Interviewer: The target is a bacterial pyridoxamine 5'-phosphate oxidase N-terminal domain-containing protein, with this sequence: MERLSVPPAIESRLRREWIAWFTTVRADGQPQPVPVWFLWEDGWFVIFSQPRTQKLRNIRANPRVSLHLNSDARGSEVVRFDGVAEIVPDGQPATAFPAMIEKYREGIRSLGMTPESFAREYSVQIRVRPTRLMHW

The starting design is an 83-residue minibinder: MNYKIIIIIIKIIVTIIKDILTIIRKLKIKEIKNDDSLNDDDKAEKVEFVMLVTVGQQKNVQDEGDSEIEEVEKEEKKEKEKS

Backbone model:
């Protein structure tokens, strides 16, 4: 699968912004957007989840997902990705992604965690391959 | 004008607000965990949401405080250049 081209201004937002809205679909078809921390690395999104969450059940039933960034109140600066999610079997922990730890170091500290305890709590790696970008 | 005192006050206010947000996060998590109307999966999702929101609010408070300090430092520099 060829890598999606992402404009540099959007890549800058992906490196800087803390949350993305990750939409997964329940087995009954209900879309469920939730906020997540994420890393943009090598053309992929990397998300770490606690085990046994609804987003994991949704991905197992339907790997088609969406990610979008915050917009302002008037709907400008819209960035949305369509993508395919996978739960990585035996995936590397968050501590194996130095860029993730650096991006969220302040957030991890504010939760009263270390990188190691964060990796233990949020032990499930999700990777999302973007297939389409919509922005304006 | 005492620019150093202003900067100290901004830092104290930021610290207090962030500490209040930590307390709010802990109280909300306790309420979620004690809510017998929620199953374990709903509890975990709500706890994750509270954690993300309150940490983001703490970051916003810190960033706003840093911006205010930067403005105060600019005003101090302007006054020194006039003297």
């Amino acid at each position: 699968m060829e890598r999606l081209s992402v404009p540099p201004a959007i890549e800058s937002r992906l490196r800087r912004e803390w949350i993305a809205w990750f939409t997964t679909v329940r087995a009954d078809g209900q879309p469920q957007p939730v906020p997540v921390w994420f890393l943009w690395e090598d053309g992929w999104f990397v998300i770490f989840s606690q085990p046994r969450t609804q987003k994991l059940r949704n991905i197992r039933a339907n790997p088609r997902v969406s990610l979008h960034l915050n917009s302002d109140a008037r709907g400008s600066e819209v960035v949305r990705f369509d993508g395919v999610a996978e739960i990585v079997p035996d995936g590397q922990p968050a501590t194996a992604f130095p860029a993730m730890i650096e991006k969220y170091r302040e957030g991890i500290r504010s939760l009263g965690m270390t990188p190691e305890s964060f990796a233990r709590e949020y032990s499930v790696q999700i990777r999302v391959r973007p297939t389409r970008l919509m922005h304006w | 004008m005492n620019y150093k005192i202003i900067i100290i006050i901004i830092k104290i206010i930021v610290t207090i607000i962030k500490d209040i947000l930590t307390i709010i996060r802990k109280l909300k998590i306790k309420e979620i965990k004690n809510d017998d109307s929620l199953n374990d999966d709903d509890k975990a999702e709500k706890v994750e949401f509270v954690m993300l929101v309150t940490v983001g609010q703490q970051k916003n408070v810190q960033d706003e405080g840093d911006s205010e300090i930067e403005e105060v430092e600019k005003e101090e520099k302007k006054e020194k250049e006039k003297s």

Where do they meet?

Designer: The structures and binding changes here are all computed, not measured. The binder mainly uses its second helix. Its Asp41, Glu48 and Lys59 form salt bridges with target Arg57, Lys55 and Glu106, respectively. Its Phe49, Met51, Leu52 and Val55 cover a largely hydrophobic surface that includes target Trp18, Pro35, Trp37 and Leu111.

Interviewer: Would a candidate with D41E and E48I be preferred over the starting design?

Designer: No, the start is predicted to bind better, so it remains the working design. The mutations lengthen the acid paired with target Arg57 and remove the one paired with Lys55. No reliable bound arrangement emerges, and either change could be responsible.

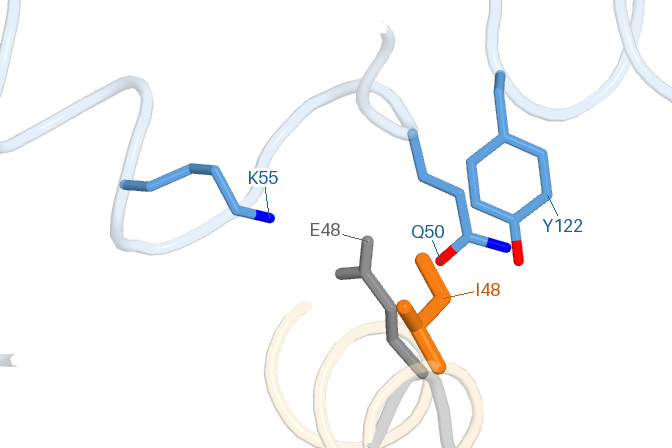
E48I overlaid on the earlier pose, with the old side chain gray, the new one orange, and target Gln50, Lys55 and Tyr122 blue. Dashes in these pictures mark polar contacts in a single prediction; the text goes by what most predictions agree on, which may be fewer bonds.

Interviewer: With D41L, is binding tightened or loosened?

Designer: Tightened, by the look of the prediction. Binder position 41 gives up its salt bridge, but leucine still rests against target Arg57 and also reaches Thr53 and Gln54. The broader packing seems to outweigh the lost charge pair. D41L enters the working design.

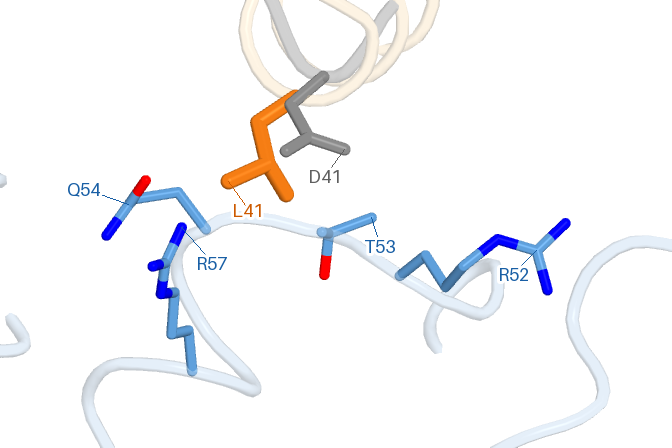
D41L beside target Arg52, Thr53, Gln54 and Arg57.

Interviewer: Are L41V and K59R together likely to harm binding?

Designer: Yes, the predicted harm is large. Valine shortens the side chain lying against target Thr53, Gln54 and Arg57, while arginine keeps the charge near Glu106 but changes its shape. The candidate cannot be placed with confidence, so the cause stays unclear.

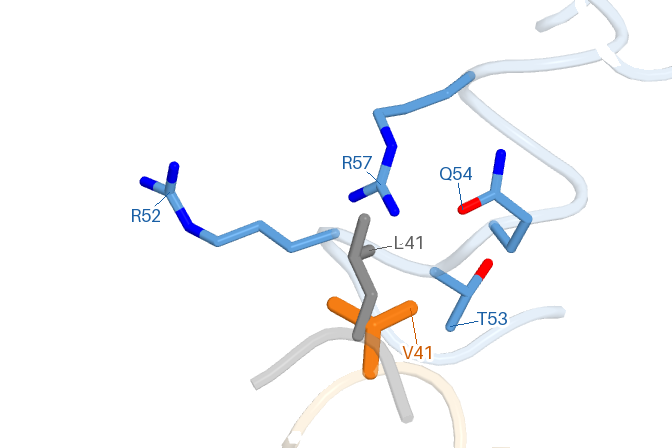
L41V beside target Thr53, Gln54 and Arg57.

Interviewer: Does a candidate with E48M and Q58W hold on more tightly?

Designer: Seemingly not; its modelled grip loosens greatly, leaving no trustworthy complex. Methionine cannot form the salt bridge to target Lys55, and tryptophan adds bulk where glutamine only grazes target Ser110. Either could contribute, and neither is kept.

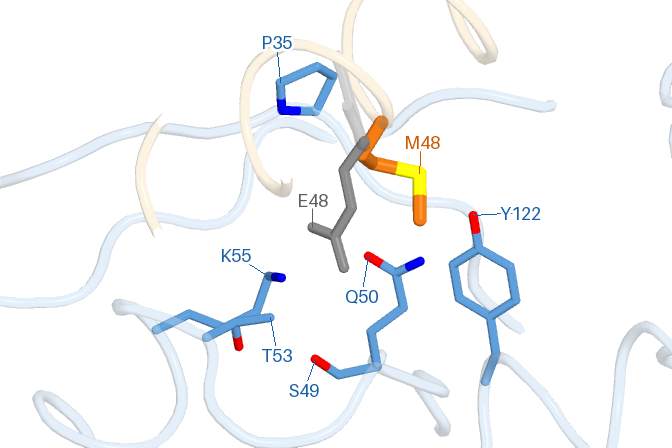
E48M near target Gln50, Lys55 and Tyr122.

Interviewer: Would E48R alone be preferred over the working design?

Designer: No, the working design is expected to bind far better. This mutation puts a positive charge where binder Glu48 pairs with the positive Lys55 of the target. Trading attraction for repulsion plausibly explains why no convincing bound structure appears.

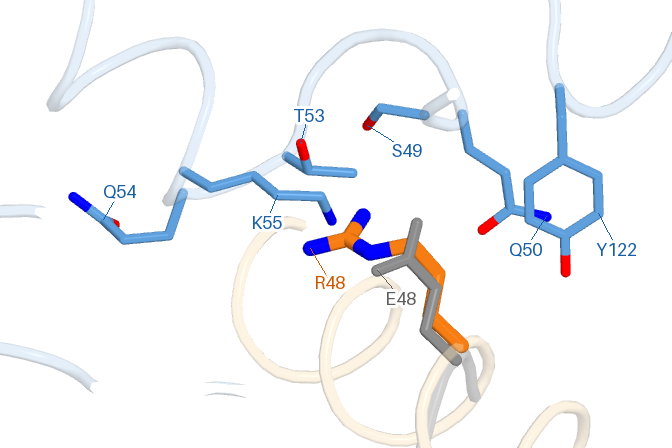
E48R overlaid on the earlier pose, near target Gln50, Lys55 and Tyr122.

Interviewer: With L41A and G56Q, is binding tightened or loosened?

Designer: Greatly tightened, the prediction suggests, and both join the working design. Binder Ala41 still touches target Gln54 and Arg57 and gains a backbone-to-backbone hydrogen bond with Gln54. Binder Gln56 reaches target Ile19, where glycine has no steady partner.

Elsewhere, binder Asp42 pairs with target Arg26, Ala44 meets target Thr53, and Glu45 hydrogen-bonds to the backbone of target Gln54. Binder Leu52 loses target Pro35, and Lys59 loses its salt bridge. Alanine may let the helix sit closer, and replacing glycine may steady it, but their contributions cannot be separated.

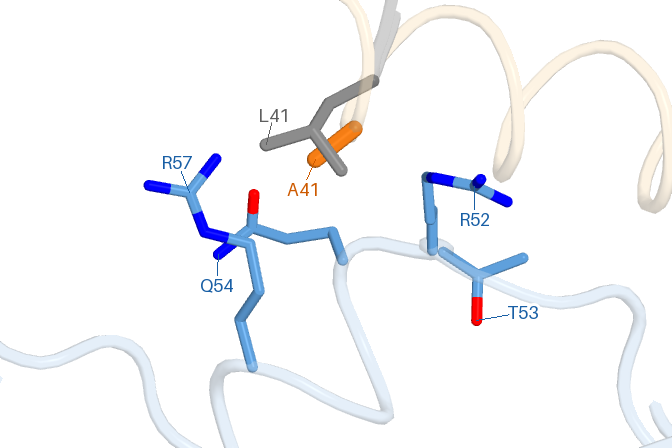
L41A beside target Thr53, Gln54 and Arg57.

Interviewer: Is E45D with L52F likely to be harmful?

Designer: Yes, weaker binding is predicted. Binder Asp45 keeps the salt bridge to target Lys55 and the hydrogen bonds to the Gln54 and Lys55 backbone, but trades contact with Val34 for Thr53. Binder Phe52 keeps target Val36 and Trp37 and adds Tyr122. These contacts do not readily explain the decline.

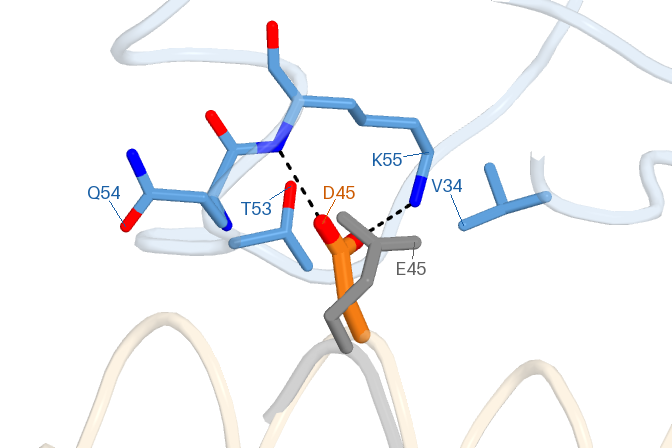
E45D among target Val34, Thr53, Gln54 and Lys55.

Interviewer: Does a candidate with M51I and L52F hold on more tightly?

Designer: Seemingly not; its computed grip loosens. Binder Ile51 keeps target Leu111 but loses Tyr122. Binder Phe52 picks up target Ile19, Pro35 and Tyr122 while leaving Val36. Farther along, binder Ala41 loses its hold on target Gln54 and Arg57, suggesting that the helix shifts.

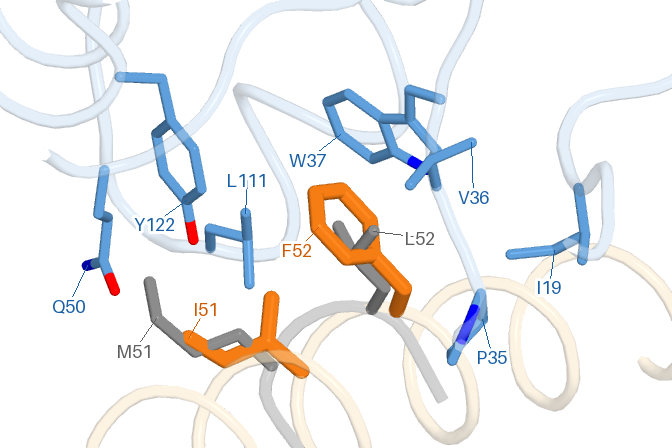
M51I and L52F near target Pro35, Trp37, Leu111 and Tyr122.

Interviewer: Would D40Y with E45L be preferred for engaging the target?

Designer: No, the working design is predicted to bind far better. Binder Asp40 only brushes target Arg52, whereas Glu45 bonds to the backbone of target Gln54 and Lys55 and pairs with that lysine's charge. A leucine side chain can do neither. That is a plausible cause, but the candidate has no dependable placement, and the tyrosine may also matter.

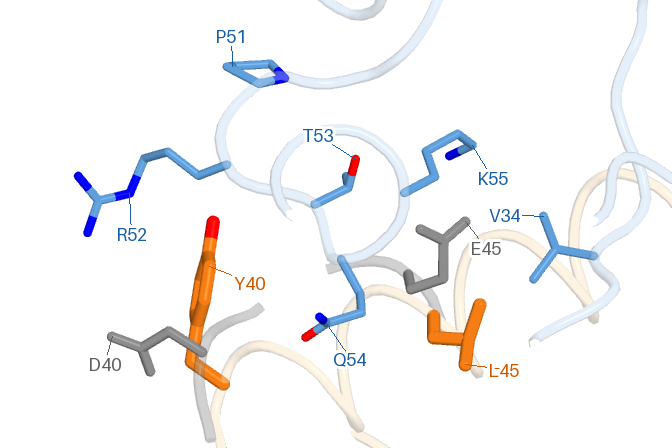
D40Y and E45L near target Val34, Arg52, Gln54 and Lys55.

Interviewer: With E45R and V55I, is binding tightened or loosened?

Designer: Loosened sharply in the prediction, with no credible complex. Arginine reverses the charge facing target Lys55. Isoleucine enlarges a valine already nestled among target Trp18, Gly107, Ser110 and Leu111. Repulsion, crowding or both could be at work.

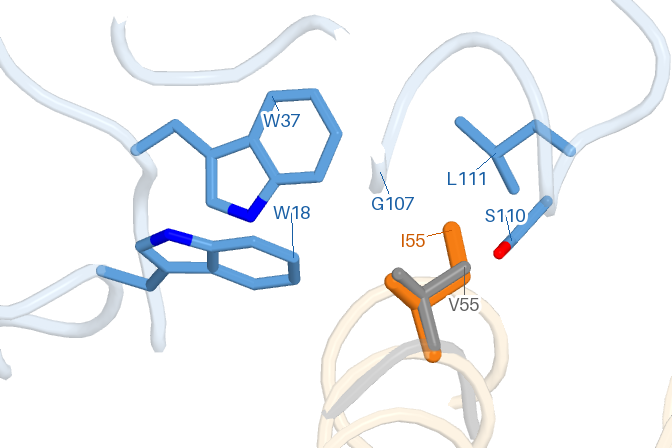
V55I overlaid on the earlier pose, among target Trp18, Gly107, Ser110 and Leu111.

Interviewer: Is A41L with E48L likely to be harmful?

Designer: Yes, it is expected to be very harmful, and the bound arrangement becomes uncertain. Binder Glu48 now hydrogen-bonds to the backbone of target Gln50 as well as pairing with Lys55, and leucine forfeits both. Since an earlier working design accommodates Leu41, suspicion leans toward E48L, though it is not isolated.

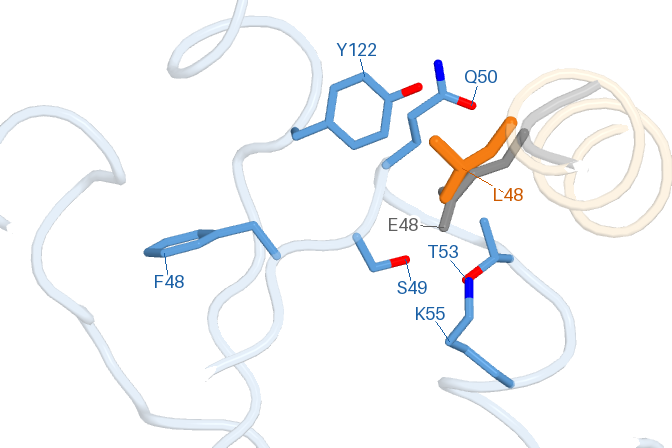
E48L overlaid on the earlier pose, near target Gln50, Lys55 and Tyr122.

Interviewer: Does a candidate with D42E and L52F hold on more tightly?

Designer: Apparently not; its modelled grip weakens. Despite keeping its charge, binder Glu42 loses the salt bridge to target Arg26. Binder Phe52 gains target Tyr122, but Met51 loses that same partner, and Ala41 no longer packs against target Gln54. This pair alone cannot show which mutation is responsible.

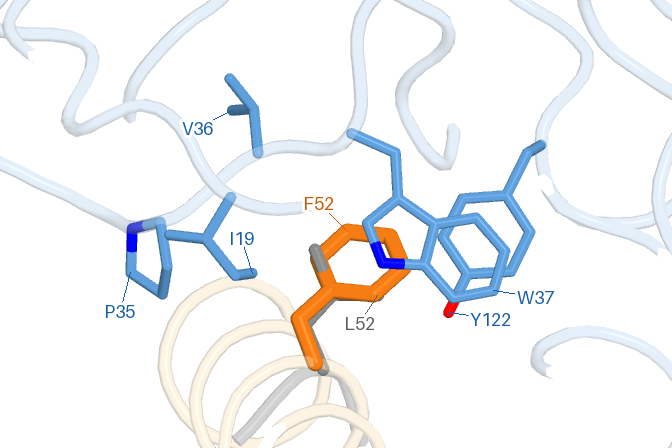
L52F near target Val36, Trp37 and Tyr122.

Interviewer: Would L52F by itself be preferred over the working design?

Designer: No, the working design has the better predicted binding. The ring again adds target Tyr122 to Val36 and Trp37, yet binder Ala41 loses target Gln54, and binder Asp42 loses target Arg26. So that salt bridge can break without D42E. The larger side chain seems to buy a local contact at the expense of others along the helix.

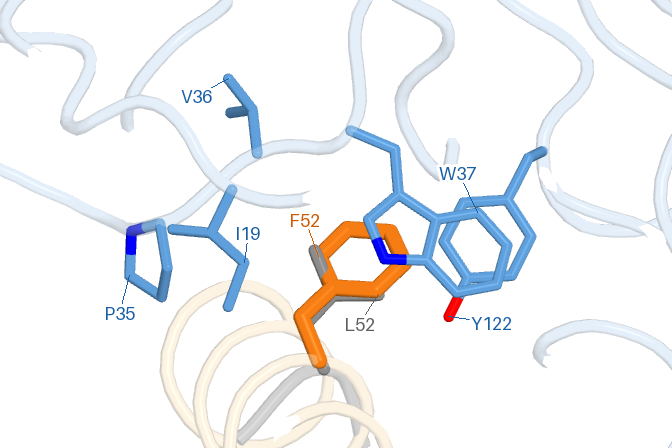
L52F among target Ile19, Pro35, Val36, Trp37 and Tyr122.

Interviewer: With M51Q and V53I, is binding tightened or loosened?

Designer: Tightened, going by the prediction, and both enter the working design. Binder Gln51 preserves methionine's contact with target Leu111 and adds hydrogen bonds to Gln50 and Tyr122. Binder Ile53 settles against target Trp21 and Pro35, where valine only skims the proline. Binder Leu52 also gains target Tyr122. The amide appears to suit a partly polar spot and the longer side chain a hydrophobic one, though either might supply the gain.

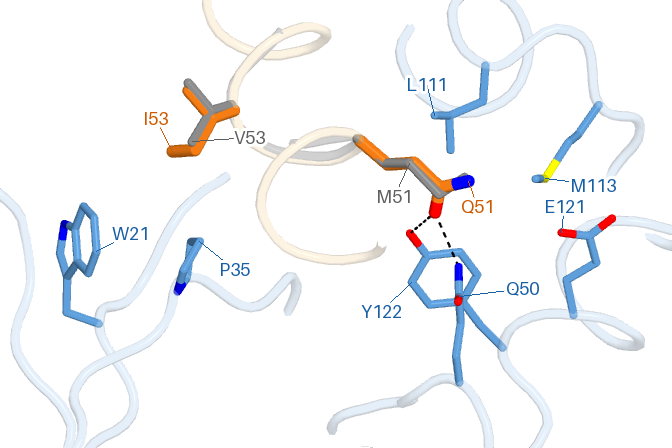
M51Q and V53I near target Trp21, Pro35, Gln50, Leu111 and Tyr122.

Interviewer: Are A41G and K59V likely to be harmful?

Designer: Yes, binding is expected to weaken. Binder Gly41 keeps the backbone hydrogen bond but lacks alanine's packing against target Gln54 and Arg57. Binder Val59 still touches target Trp18, although Val55 loses it and Ile53 loses target Trp21. Both replacements also favor helices less, which may contribute.

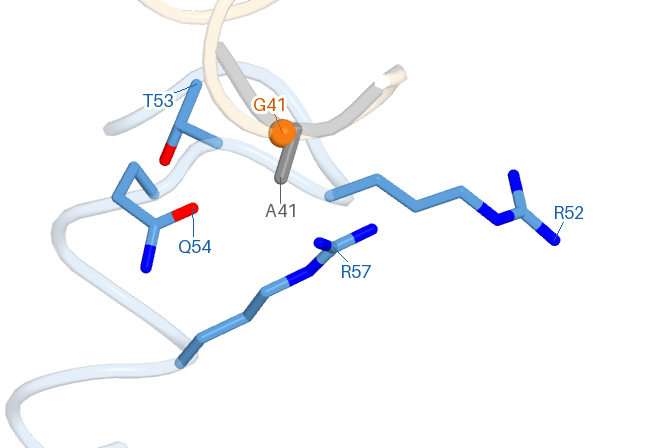
A41G beside target Thr53, Gln54 and Arg57.

Interviewer: Does a candidate with E48W and Q56T hold on more tightly?

Designer: Seemingly not; its predicted grip is far looser. Binder Trp48 hydrogen-bonds to the backbone of target Pro35 and lies against Val36, Trp37 and Tyr122, abandoning Gln50 and Lys55. Binder Thr56 scarcely reaches target Ile19, and Ala41 comes away from target Gln54 and Arg57. The new packing apparently cannot make up for these losses.

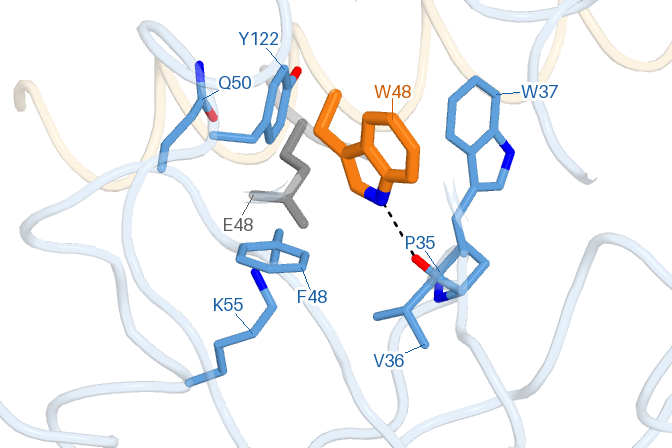
E48W among target Pro35, Trp37, Gln50, Lys55 and Tyr122.

Interviewer: Which design comes out best overall?

Designer: The one carrying D41A, M51Q, V53I and G56Q, which has a confidently modelled interface and is predicted to bind far better than the start: MNYKIIIIIIKIIVTIIKDILTIIRKLKIKEIKNDDSLNDADKAEKVEFVQLITVQQQKNVQDEGDSEIEEVEKEEKKEKEKS

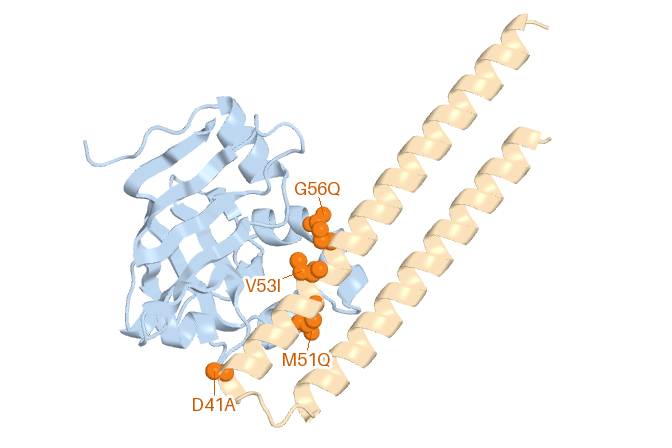
The final complex, with the target pale blue, the binder pale orange and the side chains that differ from the start as orange spheres.

Interviewer: What does this target want from a binder?

Designer: The predictions favor a helix with acids at positions 45 and 48, where glutamates pair with target Lys55 and hydrogen-bond to nearby backbone. Every candidate that removes either charge fares worse, although only E48R shows this alone. Nearby, they favor a small Ala41 against target Gln54 and Arg57, with binder Asp42 facing target Arg26.

Over the hydrophobic surface, they favor binder Phe49 and Ile53 on target Trp21 and Pro35, Leu52 on target Val36 and Trp37, and Val55 by target Trp18 and Leu111. Binder Gln51 supplies hydrogen bonds and Gln56 covers target Ile19, though each arrives with a second mutation.

They argue against positive or hydrophobic residues at binder positions 45 and 48, phenylalanine at 52 and, less certainly, glycine at 41. Extra bulk seems unhelpful when it costs the helix its contacts around target Gln54 and Lys55.